# Tuning a nanobody against a Streptomyces DUF1048 protein

The starting design is a nanobody that lays its three binding loops (CDRs) and part of its framework across a largely helical face of the target, a DUF1048 domain-containing protein from Streptomyces.

Target sequence: MGIQDIIEGKKQWRAHTARVKALPPDYRIVYKEMQKYLFKVGPIDLPDGPLLPGIVDFFETGAAAGKGVLELIGNDVAAFCDDLIKDAPTHADVYQASLNGGPGTAVK

Starting nanobody: QVQLVETGGGLVQPGGSLRLSCTASGFTLSSNVVTWYRQAPGKQRELVAVIKAKPDSRNYTDSVRGRFTISRDNTKNMVYLQMNSLKPEDTAVYYCNVIKYNSWGQGTQVTVSS

Computed backbone of the complex, before any changes:
């Protein structure tokens, strides 16, 4: 990873954060709770992967449709997050694999 | 490799019906939140309908409520959008999307014209 990759990553994250800040207050609050949860239990590629941008795309269109955030995703925010990551590898999955057989034998 | 393909679009008269299909390769739709969007020329992409895996529930934008039905067939790994009582303002390219992969297909054109 070179210096240009680090600079580009910071630009992309700032742009993403700006999109989140532009969400209506109820969406912004729920997004922040989802982000905290997903960083704890979510997929190994979360910072660079498609999940967070996908959530923001979904929230933007839901807000534009005049939907409240809990109307859109339901009252159980953690359950919605769990549904989103159900089949994705997580940090726990990778850590457990390294204990059992090491990364070289578990790498896909 | 995640791929989505939309089919079932076409030209229909006002009041007509179409059923759109979303198929996936590389993953199962049954465990995913699947969303239909539409985009008319010169307009922003618009939420149409969403189906969640758990709880198995459905939401619609107000302009299609009562006319469109999103559904899932897990045995065929497909999600459908049944569109009834079509209006000229429903004319758009329709896309299915899976939030987890932020994955899109090429879309399918729906044209409602007399």
């Amino acid at each position: 990873m070179g210096i240009q990759d680090i600079i580009e990553g910071k630009k992309q994250w700032r742009a993403h954060t700006a999109r989140v800040k532009a969400l209506p207050p109820d969406y912004r609050i729920v997004y922040k709770e989802m982000q905290k949860y997903l960083f704890k239990v979510g997929p190994i590629d979360l910072p660079d992967g498609p999940l967070l941008p996908g959530i923001v795309d979904f929230f933007e269109t839901g807000a534009a449709a005049g939907k409240g955030v809990l109307e859109l995703i339901g009252n159980d925010v953690a359950a919605f997050c769990d549904d989103l990551i159900k089949d994705a590898p997580t940090h726990a999955d990778v850590y457990q694999a390294s204990l059992n057989g090491g990364p070289g034998t578990a790498v896909k | 490799q995640v791929q989505l393909v939309e089919t079932g679009g076409g030209l229909v008269q006002p009041g007509g019906s179409l059923r759109l299909s979303c198929t996936a390769s590389g993953f199962t739709l049954s465990s995913n939140v699947v969303t239909w969007y539409r985009q008319a020329p010169g307009k922003q992409r618009e939420l149409v309908a969403v189906i969640k895996a758990k709880p198995d529930s459905r939401n619609y934008t107000d302009s299609v409520r009562g006319r469109f039905t999103i559904s899932r067939d897990n045995t065929k790994n497909m999600v459908y959008l049944q569109m009834n009582s079509l209006k000229p303002e429903d004319t758009a390219v329709y896309y299915c999307n899976v939030i987890k992969y932020n994955s899109w297909g090429q879309g399918t054109q729906v044209t409602v014209s007399s």

Numbering runs sequentially along each chain, without an antibody scheme. All structures and binding outcomes here are computational estimates, and none has been measured.

The nanobody's Val33, Val50 and Ile99 cover a hydrophobic patch formed by target Ile55, Phe58, Phe80 and Leu84. Around it, nanobody Ser31, Lys52 and Ala53 hydrogen-bond to the target's Asp87, Ile73 backbone and Asp83, respectively. Each round is built on and compared with the best design so far, and its mutations carry forward only if predicted binding improves.

## Round 1: K52G and K54I

What happens when two CDR2 lysines become glycine and isoleucine?

Predicted binding is reduced. Gly52 gives up the hydrogen bond to target Ile73 and the contact with Phe80, and nanobody Ser31 loses its bond to target Asp87. Position 54 is peripheral before and after, making Gly52 the likelier cause.

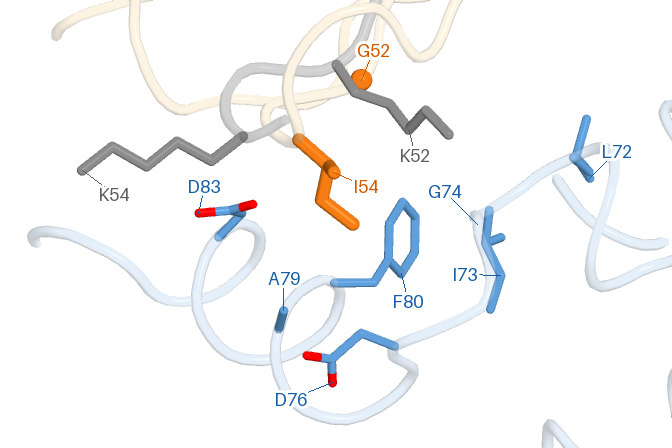
K52G and K54I near target Ile73, Phe80 and Asp83, with old side chains gray, new ones orange and target residues blue. The close-ups each come from a single predicted structure, whose polar contacts are dashed; some don't hold up in repeat predictions, and the text doesn't count them.

## Round 2: S31R and I99W

How do larger side chains in CDR1 and CDR3 fare?

The modelled interaction gets far weaker, and the nanobody cannot be placed reliably. Tryptophan may be too bulky for the site Ile99 fills between target Ile55, Phe58 and Leu84, though Arg31 could also contribute.

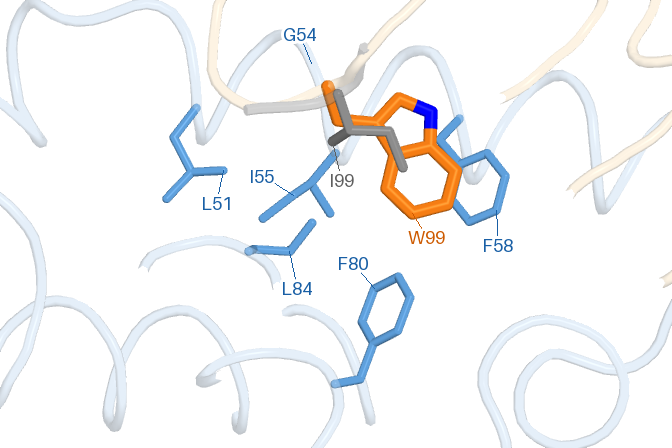
I99W laid onto the earlier design's pose, near target Ile55, Phe58 and Leu84.

## Round 3: I99T and K100R

What do threonine and arginine do in CDR3?

Predicted binding is essentially unchanged. Thr99 loses target Phe58, while Arg100 adds a salt bridge to target Asp45, and hydrogen bonds to target Thr61 and Asp83 appear elsewhere. Gains and losses may cancel.

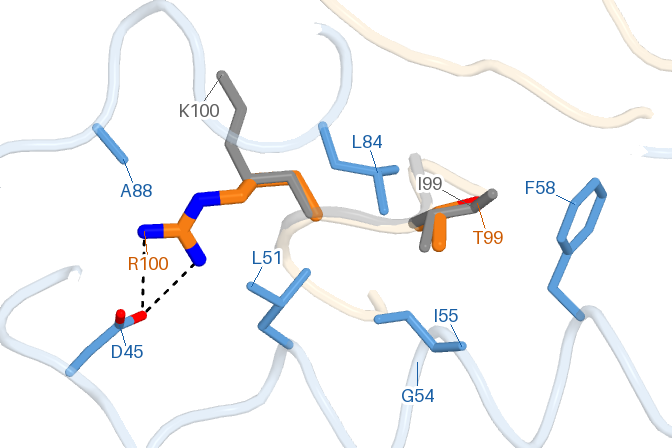
I99T and K100R with target Asp45, Phe58 and Leu84.

## Round 4: A53G and Y101W

Does trimming position 53 while enlarging 101 matter?

The modelled interaction holds steady. Position 53 bonds to target Asp83 through its backbone, which glycine preserves, and Trp101, like the tyrosine, only grazes target Pro50.

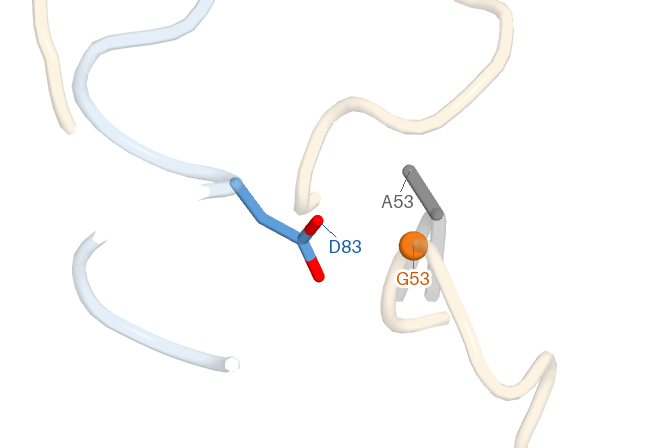
A53G beside target Asp83.

## Round 5: K100Y and Y101Q

What if the CDR3 tyrosine moves one position earlier?

The variant is a comparable predicted binder. Tyr100 trades target Leu84 for Pro43, Leu51, Ala88 and a hydrogen bond to Asp45, while Gln101 stays marginal. The new contacts bring no evident advantage.

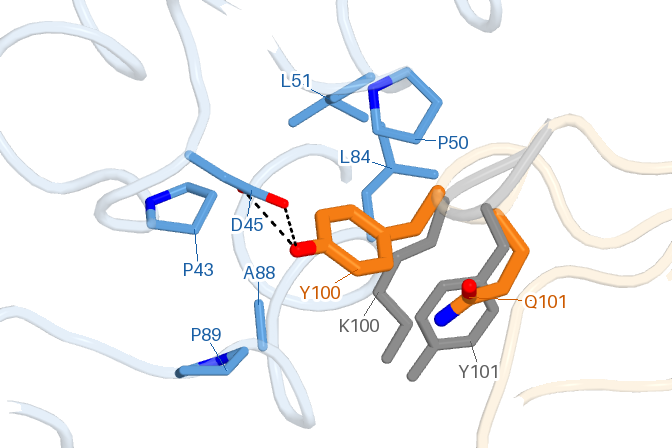
K100Y and Y101Q near target Pro43, Asp45 and Pro50.

## Round 6: T35V and V50I

How does the interface respond to two more hydrophobic side chains?

Predicted binding stays about level. Val35 rests against target Phe58, which threonine hardly reaches, and Ile50 keeps valine's contact with that ring. It may already be adequately covered.

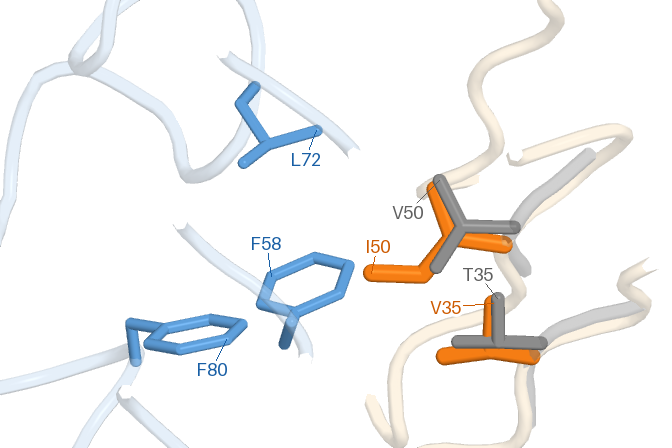
T35V and V50I around target Phe58, Leu72 and Phe80.

## Round 7: N59A and Y101H

What follows from alanine in CDR2 and histidine in CDR3?

The modelled interaction hardly shifts. Ala59 loses asparagine's hydrogen bond to the target's Glu71 backbone, suggesting that the bond is dispensable. His101 remains at the fringe of target Pro50.

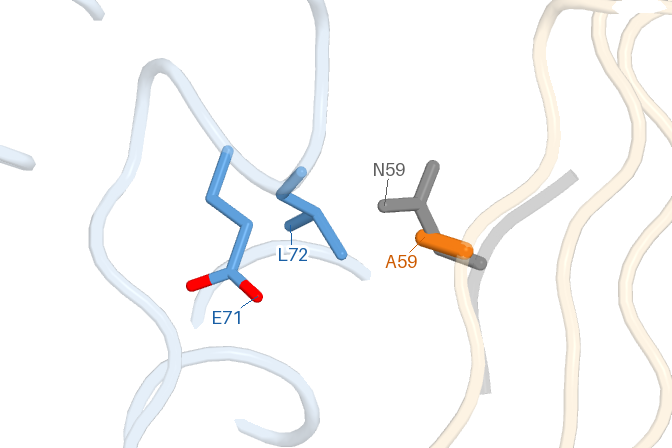
N59A beside target Glu71 and Leu72.

## Round 8: V33I and K54I

Do isoleucines at 33 and 54 alter the result?

Predicted binding is about the same. Ile33 keeps target Phe80 and Leu84 and reaches Asp83, to which the backbone of nanobody Ile54 also bonds. Tolerance of K54I here points again to Gly52 as the problem in round 1.

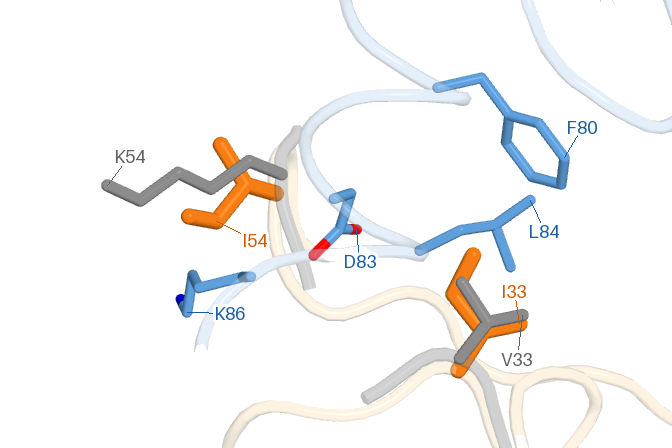
V33I and K54I with target Phe80, Asp83 and Leu84.

## Round 9: K54R and Y101F

What comes of two conservative mutations?

They leave predicted binding much as it is. Arg54 only skims target Ala79 and Asp83, and Phe101 brushes target Pro50, so both are as loosely engaged as the residues they replace.

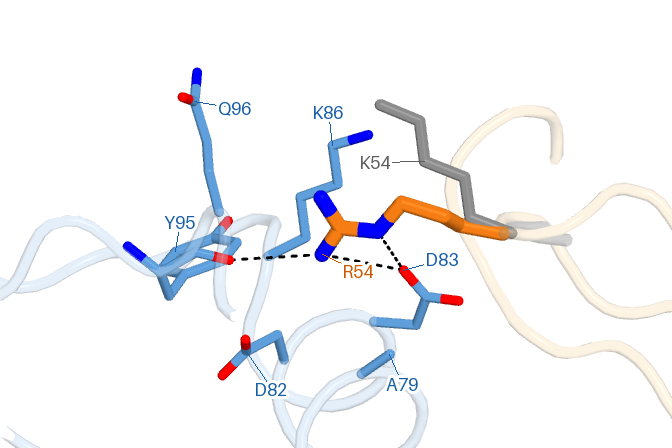
K54R near target Ala79, Asp83 and Lys86.

## Round 10: A53P and K54T

How does CDR2 take proline followed by threonine?

The pair is predicted to strengthen binding and is carried forward. Pro53 gives up a backbone hydrogen bond to target Asp83 and leans against it instead, while Thr54 bonds to that aspartate through both backbone and side chain. Nanobody Ser31 loses contact with target Lys86. Proline may stiffen the loop while threonine supplies donors for the carboxylate, but neither is tested alone.

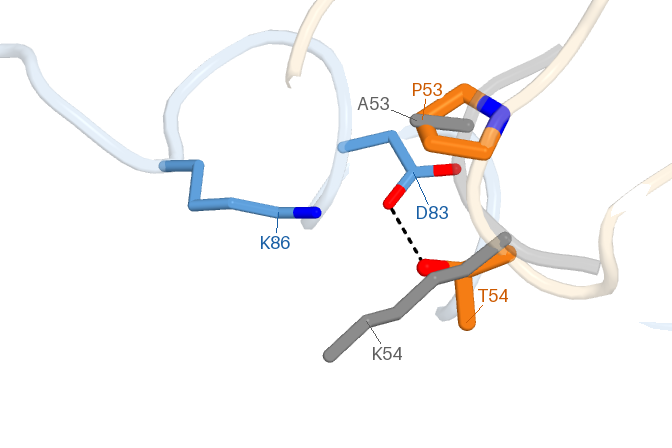
A53P and K54T beside target Asp83 and Lys86.

## Round 11: S31F and I99V

What about an aromatic at 31 and a shorter side chain at 99?

This is a poorer predicted binder than the best design so far. Phe31 cannot make serine's hydrogen bond to target Asp87, and Val99 no longer reaches target Gly54. Either loss could matter.

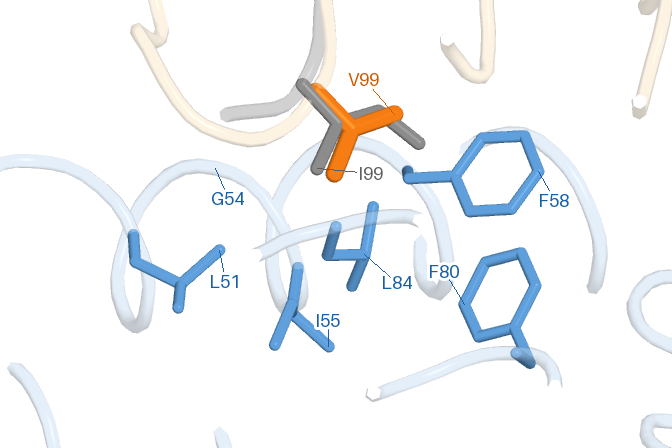
I99V among target Gly54, Ile55, Phe58 and Leu84.

## Round 12: K52S and I99T

How do small hydroxyl side chains serve at 52 and 99?

Predicted binding is sharply reduced, and no dependable arrangement emerges. Lys52 and Ile99 normally meet target Phe80 and Phe58, respectively, so shortening both may loosen two anchors at once.

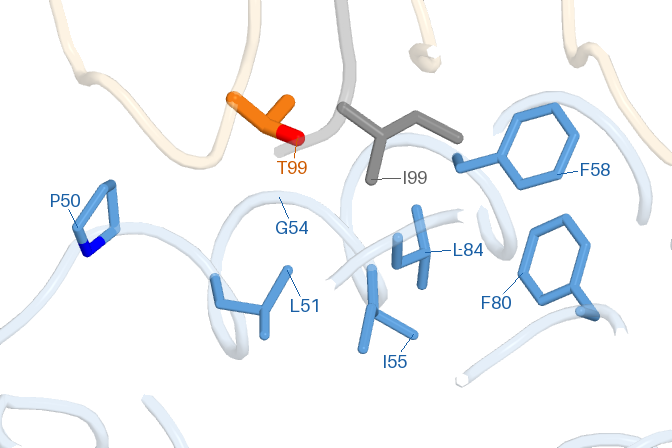
I99T with target Ile55, Phe58 and Leu84.

## Round 13: S31Y and I99T

What if threonine at 99 is paired with tyrosine at 31?

The modelled interaction gets weaker. Tyr31 meets target Lys86 but lacks the bond to Asp87, Thr99 again loses target Phe58, and nanobody Lys52 releases the target's Ile73 backbone. Unlike in round 3, no Arg100 is present that might compensate.

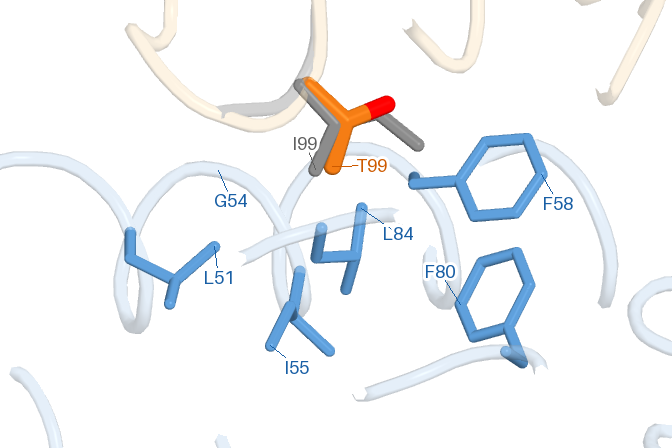
I99T near target Gly54, Phe58 and Leu84.

## Round 14: V33L and K52G

Where do leucine at 33 and glycine at 52 lead?

They are predicted to impair binding severely, leaving the nanobody's position uncertain. Val33 and Lys52 both contact target Phe80, so reshaping one and removing the other may undo the fit around that ring.

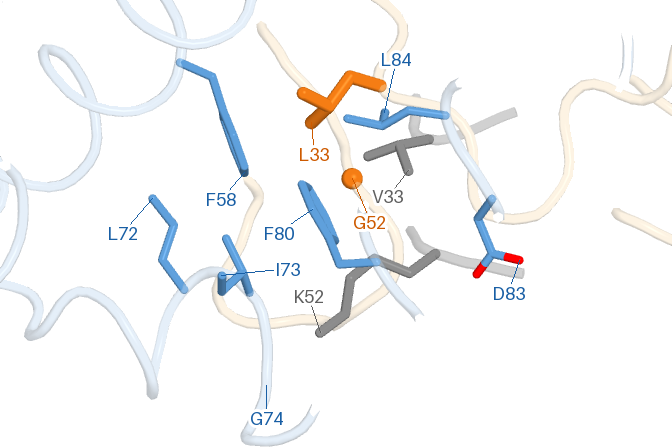
V33L and K52G with target Ile73, Phe80 and Leu84.

## Round 15: S31T and T54S

Does swapping serine and threonine make a difference?

Predicted binding is practically unchanged. Ser54 retains the hydrogen bonding to target Asp83, suggesting that threonine's methyl is unnecessary. Thr31 loses the bond to target Asp87 at little apparent cost, so that loss alone probably does not explain rounds 11 and 13.

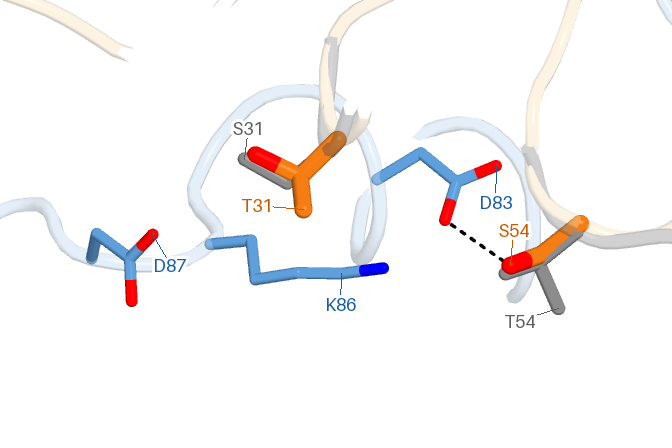
S31T and T54S near target Asp83, Lys86 and Asp87.

## Round 16: I99M and N102H

What do methionine and histidine bring to CDR3?

The modelled interaction is about as strong as before. Met99 keeps isoleucine's contacts and adds target Phe80, while His102 adds target Pro53 and a hydrogen bond to Asp57. The contacts do not explain the lack of gain.

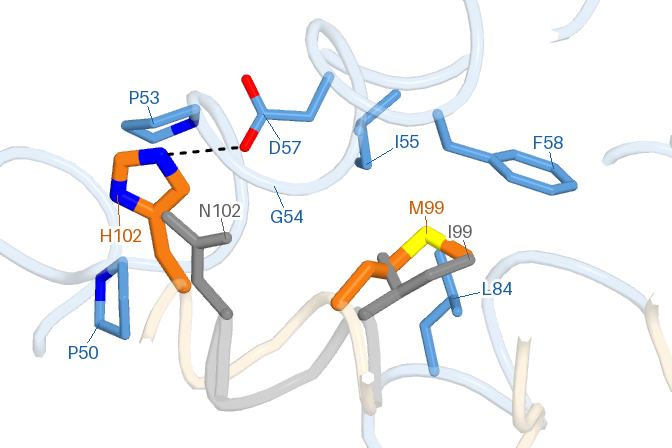
I99M and N102H with target Pro53, Asp57 and Phe58.

## Round 17: K52R and K100R

What happens when two lysines become arginines?

Predicted binding is improved, and both mutations join the best design so far. Arg52 keeps target Ile73 and Phe80 and adds a salt bridge to Asp83. Arg100 keeps target Leu84, reaches Pro43 and pairs with Asp45. Elsewhere, nanobody Asn102 gains a hydrogen bond to target Asp57, while nanobody Thr54 loses its backbone bond and nanobody Asp62 its salt bridge to target Lys67.

Arginine's longer reach and broad charged tip plausibly suit these aspartates, though neither mutation can be credited alone.

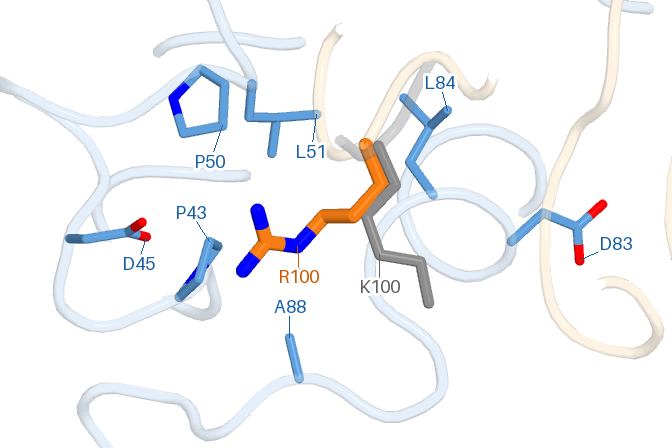
K100R near target Pro43, Asp45 and Leu84.

## Round 18: S31D and Y101F

How does an acid at 31 fare alongside phenylalanine at 101?

Predicted binding shows no real change. Asp31 forms a salt bridge with target Lys86 but sits near the like-charged Asp87, which may offset it. Phe101 stays peripheral, and nanobody Arg100 loses target Pro43 and Asp45, suggesting those contacts are not essential.

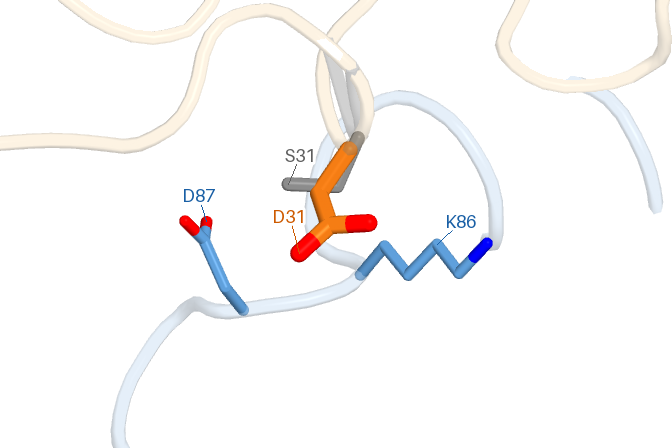
S31D beside target Lys86 and Asp87.

## Round 19: S31N and V33K

What is the effect of asparagine and lysine in CDR1?

The variant is a far poorer predicted binder, with no trustworthy placement on the target. Lys33 probably forces a charge against target Phe80 and Leu84, where valine fits, although Asn31 is not tested separately.

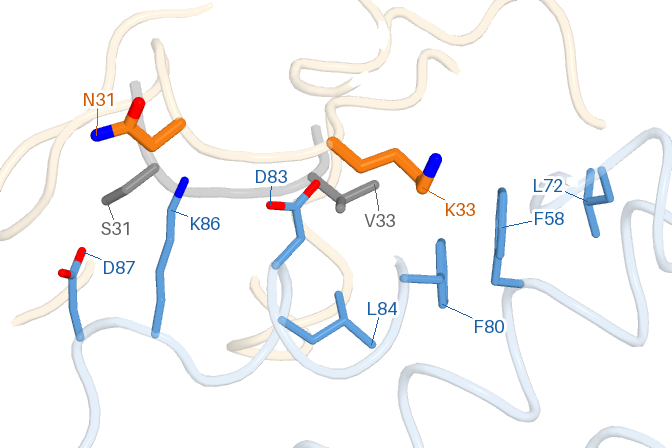
S31N and V33K with target Phe80, Leu84 and Asp87.

## The resulting design: K52R, A53P, K54T and K100R

The overall best design comes from round 17 and includes the mutations of round 10. It is a far better predicted binder than the start, though its interface is modelled with only moderate confidence.

Final nanobody: QVQLVETGGGLVQPGGSLRLSCTASGFTLSSNVVTWYRQAPGKQRELVAVIRPTPDSRNYTDSVRGRFTISRDNTKNMVYLQMNSLKPEDTAVYYCNVIRYNSWGQGTQVTVSS

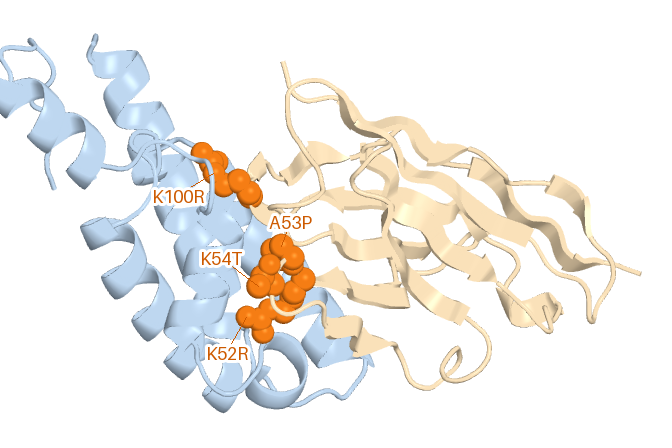
The whole final complex, with the target pale blue, the nanobody pale orange and side chains that differ from the start as orange spheres.

## What this target wants from a binder

The predictions favor a hydrophobic center of moderately sized side chains. Nanobody Val33, Val50 and Ile99 cover the patch around target Phe58, Phe80 and Leu84, with isoleucine tolerated at 33 and 50, and methionine at 99.

Around that center, they favor partners for the target's aspartates: arginines at nanobody positions 52 and 100, and proline at 53 followed by threonine or serine. Each pair is supported only as a pair, and Thr54 has no steady target contact in the final model. Small polar residues suit nanobody position 31, while 101 accepts varied side chains without evident benefit.

The predictions disfavor designs with glycine or serine at 52, lysine at 33, tryptophan at 99, or a bulky residue at 31 combined with a smaller one at 99, although each warning comes from paired mutations. Extra contacts alone often leave predicted binding unchanged.